# Side-chain changes in a minibinder against the thioesterase YigI

A phenylalanine on the face of a β-sheet lay at the centre of the site on the target, the medium/long-chain acyl-CoA thioesterase YigI from Betaproteobacteria. A 73-residue minibinder covered it with its first two helices.

Target sequence: MSQTYFGIEIPFIEKMAMDVEKISEDLVHVHLDLQPWQCNSFGVAHGGVMMTLLDFAMAMAAKVKHGHLGGAMTIDMSTSFIKGGKGKMVVHGTVLKAGKSIQFCEASAYDASGDLLAKSMGTFKLVEFR

Starting binder sequence: MSEEEMEELIRIFIRRANEIARELGPEVNEEFDDVAEKFVDGIIYFRYFGDPEELLDAIDDFVEFLEDLAKRR

All structures and shifts in binding were computed from modelled interfaces, and none was measured. Each design was made from, and compared with, the parent sequence, meaning the best binder up to that point.

## The sheet around target F104

The first design carried A21W+N29M+A36D. Both binder alanines had rested on target F104, A21 also met target K97, and N29 grazed that lysine. Against the target, the variant was predicted to perform far worse than the parent sequence. No reliable pose emerged. A bulky tryptophan or a buried charge may have disrupted packing over F104, but the changes were not separated.

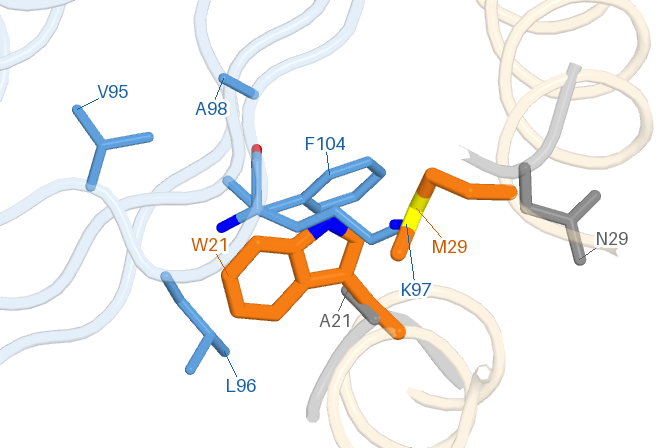
A21W+N29M overlaid on the parent pose near target K97 and F104, with old side chains gray, new ones orange and target residues blue. Throughout, dashed lines are the polar contacts of just the one model drawn; a bond that most other predictions lack is treated as absent in the text.

N18F+A36M replaced two binder residues lying on target F104; N18 had also touched target M121 and hydrogen-bonded to T123. Under these changes the modelled interface became stronger, and both were carried forward. F18 lost the hydrogen bond but covered target L96, F104, M121 and G122, while M36 added target I102, which binder E37 released. Larger nonpolar side chains probably suited this hydrophobic patch, although their separate shares were unresolved.

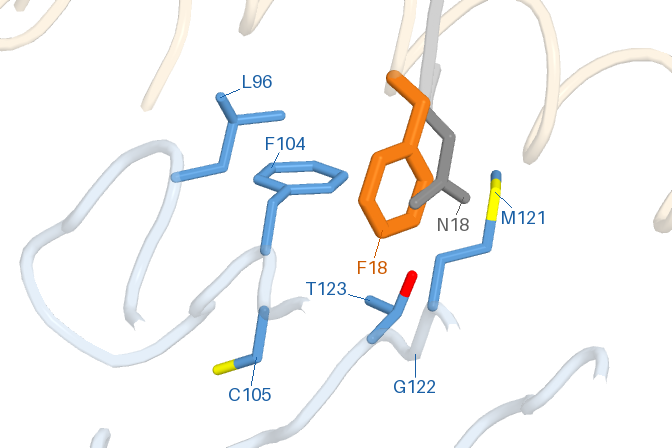
N18F among target L96, F104, M121, G122 and T123.

In helix 1, R22V replaced an arginine that lay against target L96 and formed a salt bridge with E106. Binding was expected to stay level with the parent sequence, which was retained. Valine only brushed L96, suggesting that the salt bridge contributed little net energy, as is common for ion pairs near solvent.

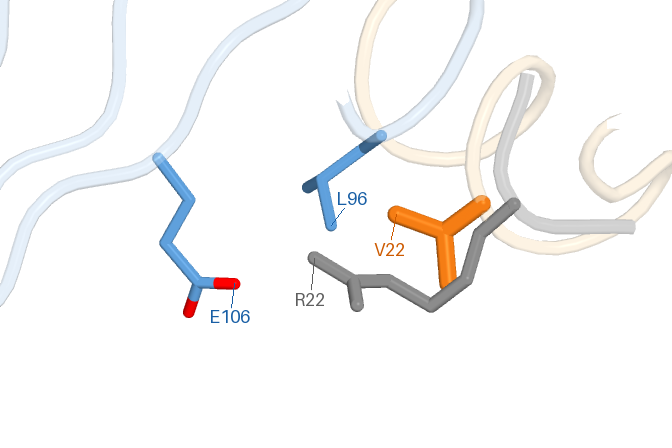
R22V beside target L96 and E106.

In helix 2, V40T+D41Y changed a valine seated on target I75, I102 and K125 and an aspartate paired with K125. Predicted binding strength was far lower than for the parent sequence. The binder could not be placed with confidence. Added polarity among the isoleucines and removal of the salt bridge were both plausible causes.

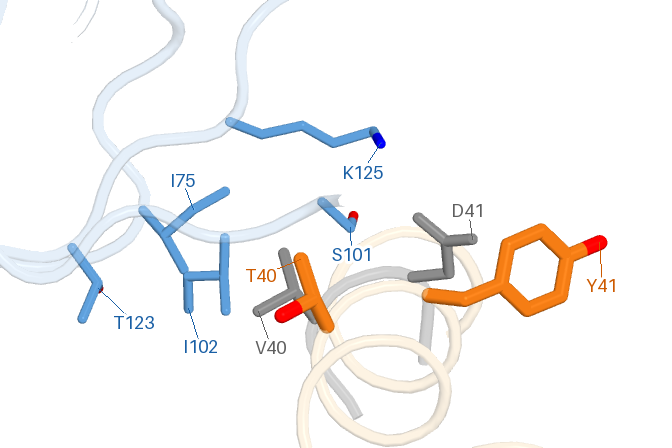
V40T+D41Y near target I75, I102 and K125.

## The binder loop and its flanking helices

P26V+N29I+F32R altered two loop residues that skimmed target K97 and a helix 2 phenylalanine that had rested on target K97 and F104 in the starting complex. In the prediction, this variant performed far worse than the parent sequence. It had no dependable pose, perhaps because arginine brought a positive charge near K97 in place of aromatic packing, though the loop changes could also have contributed.

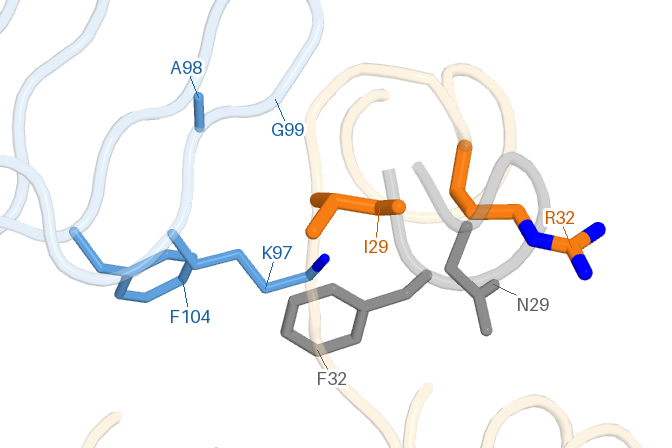
F32R+N29I overlaid on the parent pose near target K97 and F104.

P26E changed only the loop proline, which lightly touched target K97. The computed interface became stronger, and the change entered the parent sequence. E26 made no persistent target contact, but binder E37 gained hydrogen bonds to target S101 and to the backbone of S101 and I102. The benefit therefore seemed indirect, possibly because a more flexible loop let helix 2 settle differently.

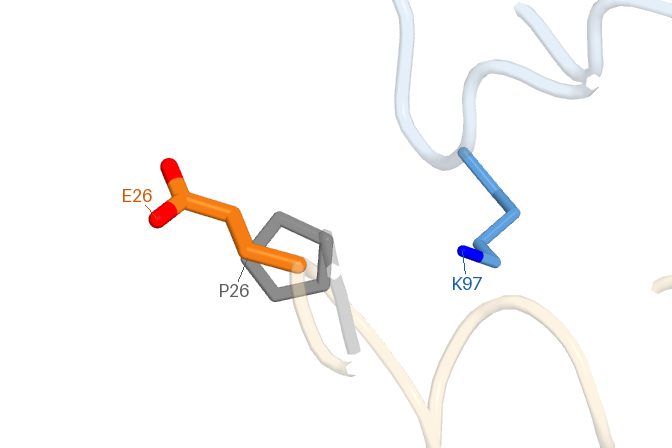
P26E beside target K97.

F18N+D33M restored asparagine where the phenylalanine then covered target L96, F104, M121, G122 and T123, and replaced an aspartate in marginal contact with target K97 and G99. Binding was expected to fall sharply relative to the parent sequence. No clear binding mode remained. Losing the ring probably hurt, but the starting binder had docked with N18, so D33M may have mattered too.

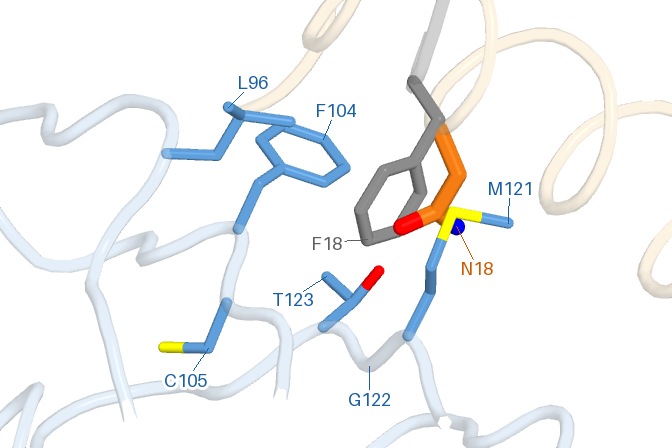
F18N among target L96, F104, M121 and T123.

N29D+Y45A changed a loop residue and a helix 2 residue, neither in regular contact with the target. Modelled binding strength seemed level with the parent sequence, and the changes were not kept. The new side chains also stayed off the target, which probably explained the result.

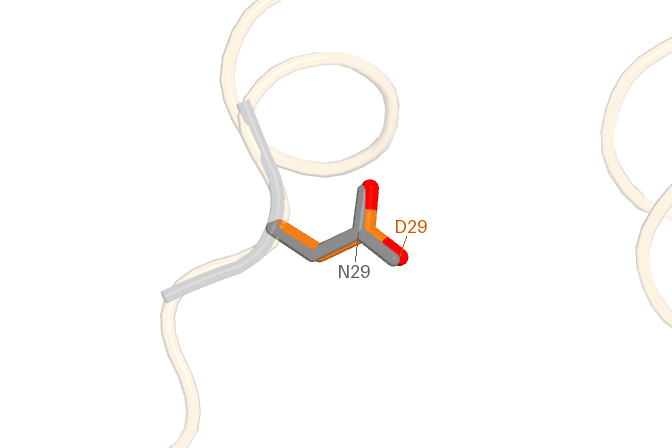
N29D, with no target residue close enough to be drawn.

## The helices across the target strands

In E3R+I14L+K71R, only I14 of helix 1 had been at the interface, against target D76. The variant was predicted to outperform the parent sequence, and all three changes were carried forward. L14 still met D76, neither arginine engaged the target, and binder F18 gained contact with target E106. Subtle repacking or the altered net charge might have helped, but the contacts did not identify the cause.

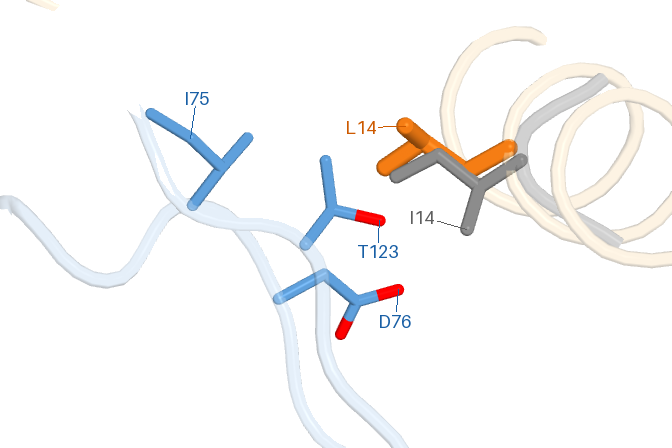
I14L near target I75, D76 and T123.

L14A+F18H+F65Y changed the leucine on target D76, the ring on target L96, F104, E106, M121 and G122, and a helix 3 residue outside the interface. The modelled interface became much weaker. A14 scarcely reached D76, and H18 left L96 and E106 while hydrogen-bonding to target T123 and the G122 backbone. Binder G25 lost its backbone hydrogen bond to target K97, and the packing of binder E37 shifted from target S101 to I102. The new polar bonds apparently could not offset the combined losses.

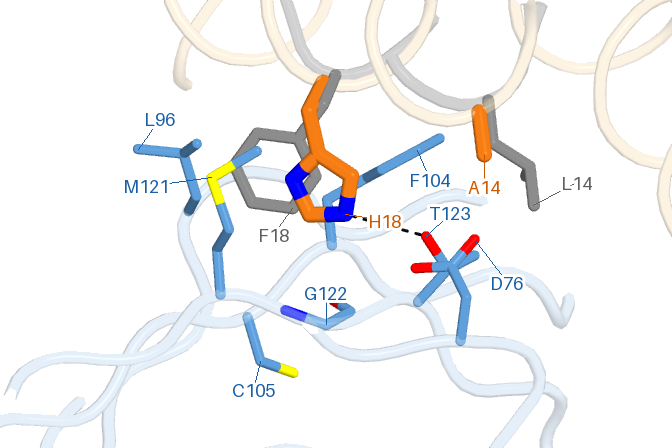
F18H+L14A near target D76, F104, G122 and T123.

E37D+V40F shortened the glutamate that touched target K100 and bonded to S101 and I102, and enlarged the valine on target I75, I102 and K125. Binding was expected to decrease greatly relative to the parent sequence. D37 lost the hydrogen bonds, and F40 exchanged K125 for target F104 and T123, while binder I44 also left K125. Insufficient reach at position 37, crowding at position 40, or both may have been responsible.

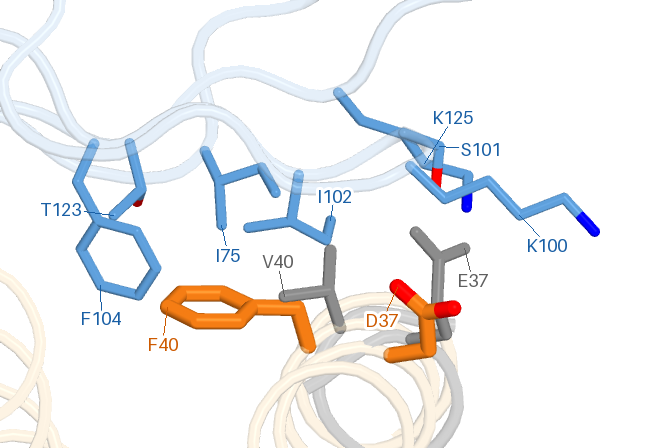
V40F+E37D near target I75, S101, I102, F104 and K125.

V40M changed the same valine on its own. Computed binding strength was far lower than for the parent sequence. Like phenylalanine, methionine kept target I75 and I102 and reached F104 and T123 at the expense of K125. Hydrophobicity alone seemed insufficient here, and the space probably fitted a compact side chain.

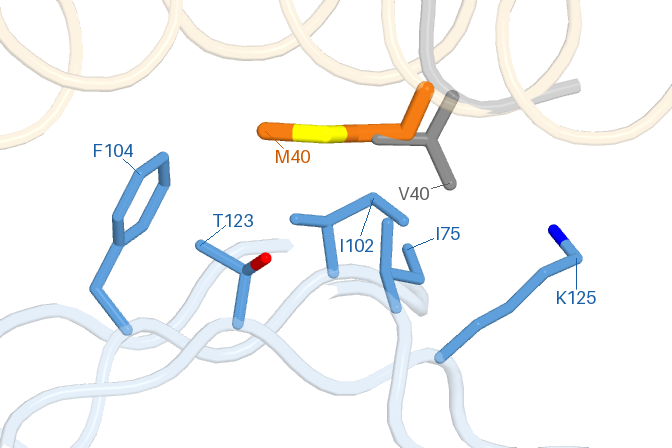
V40M among target I75, I102, F104, T123 and K125.

F18I put a branched aliphatic group in place of the ring spanning target L96, F104, E106, M121 and G122. Against the target, it was predicted to perform worse than the parent sequence. I18 no longer reached L96 or E106, although binder L14 gained target I75. This single change suggested that the breadth of the ring mattered.

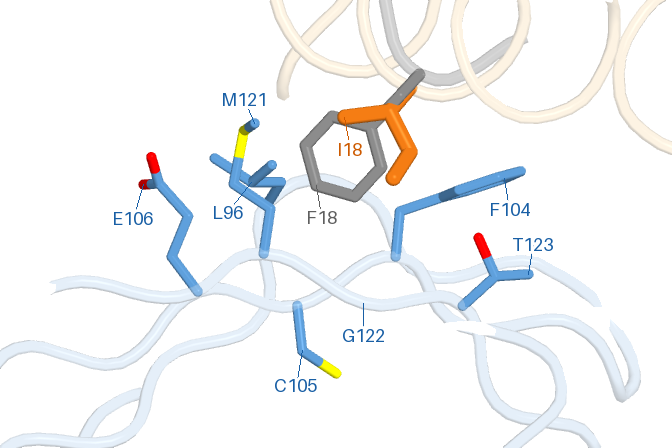
F18I near target L96, F104, E106 and M121.

## The rim of the site and the adjoining core

R47W replaced a helix 2 arginine that hydrogen-bonded to the backbone of target I75. The predicted interface became neither stronger nor weaker, so arginine stayed. Tryptophan lay against I75, and binder M36 picked up target I102. Nonpolar contact may have roughly compensated for the lost bond.

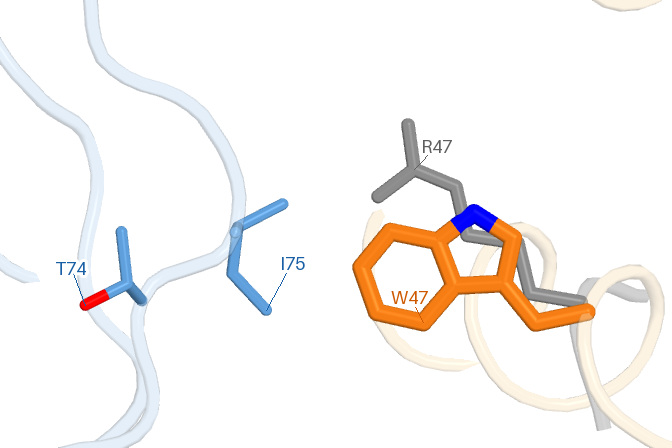
R47W beside target T74 and I75.

V28I enlarged a loop residue at the fringe of target K97. Binding was expected to remain level with the parent sequence, and the change was not adopted. Isoleucine made the same glancing contact, so its extra carbon probably buried little surface.

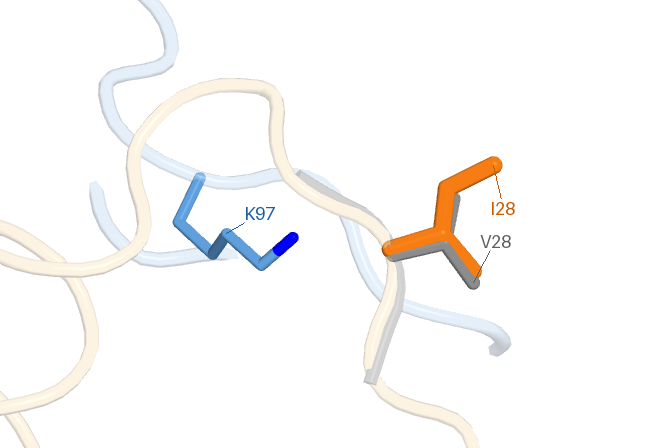
V28I beside target K97.

F18H+M36A changed the helix 1 ring and the helix 2 methionine, both resting on target F104. Modelled binding strength seemed much lower than for the parent sequence. H18 again bonded to target G122 and T123 while losing L96 and E106. A36 still touched F104, but binder E37 lost its bonds to the backbone of target S101 and I102. A smaller, more polar ring and looser seating of helix 2 could each have contributed.

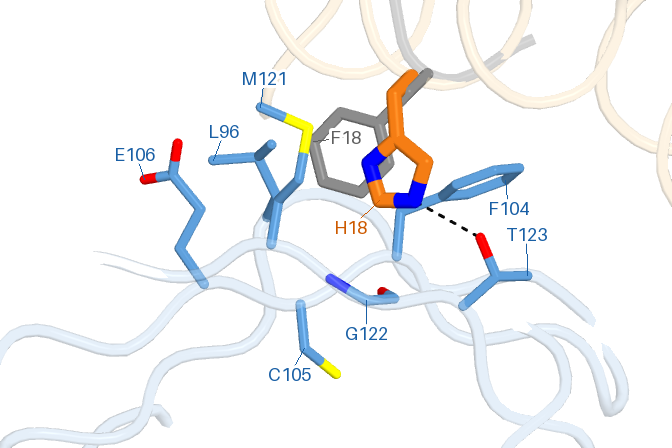
F18H near target L96, F104, G122 and T123.

F32V+E37V replaced the helix 2 phenylalanine on target F104 and the glutamate bonded to target S101 and I102. The variant was predicted to perform far worse than the parent sequence. Its position on the target was uncertain. Valine offers neither a ring nor side-chain hydrogen bonds, so either change could have accounted for the drop.

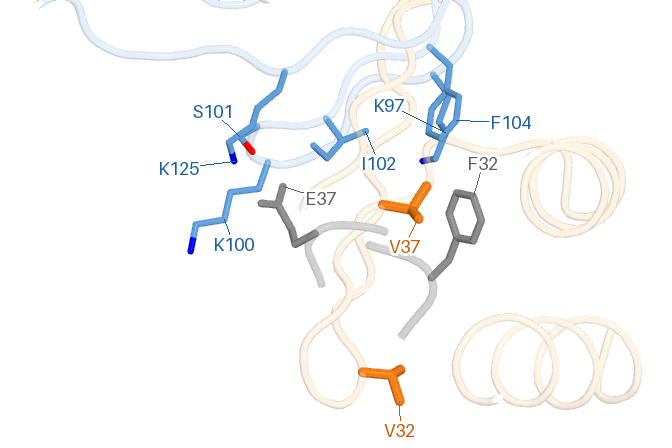
E37V+F32V overlaid on the parent pose near target S101, I102 and F104.

## The interface as a whole

The best design carried E3R+I14L+N18F+P26E+A36M+K71R. Its interface was modelled with confidence, and its predicted binding was far stronger than that of the starting binder.

Final binder sequence: MSREEMEELIRIFLRRAFEIARELGEEVNEEFDDVMEKFVDGIIYFRYFGDPEELLDAIDDFVEFLEDLARRR

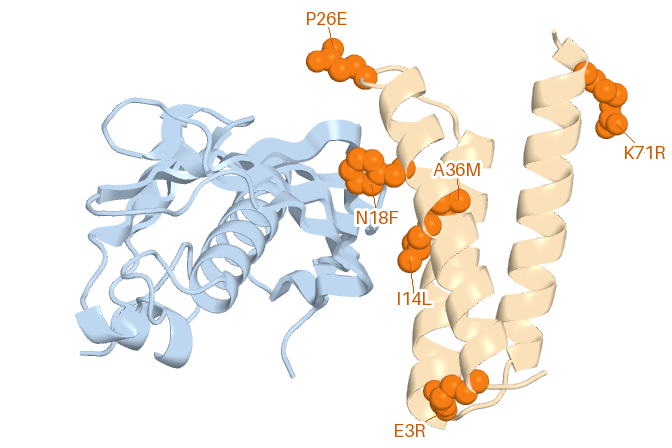
The final complex, with the target pale blue, the binder pale orange and side chains that differ from the start as orange spheres.

The predictions favored a nonpolar cover over target F104, with a broad aromatic ring at binder position 18 and a compact valine at position 40 against target I75 and I102. Binder A21, F32 and M36 completed the cover, L14 met target D76, and D41 paired with target K125, although these positions were varied only in combination. Glutamate was preferred to proline at binder position 26, and the full reach of binder E37 appeared useful for bonding to target S101 and I102. Binder positions 22, 28 and 47 tolerated the changes tried. The predictions argued against smaller or polar residues at position 18, larger ones at position 40 and, less certainly, bulk at position 21 or charge at positions 32 and 36.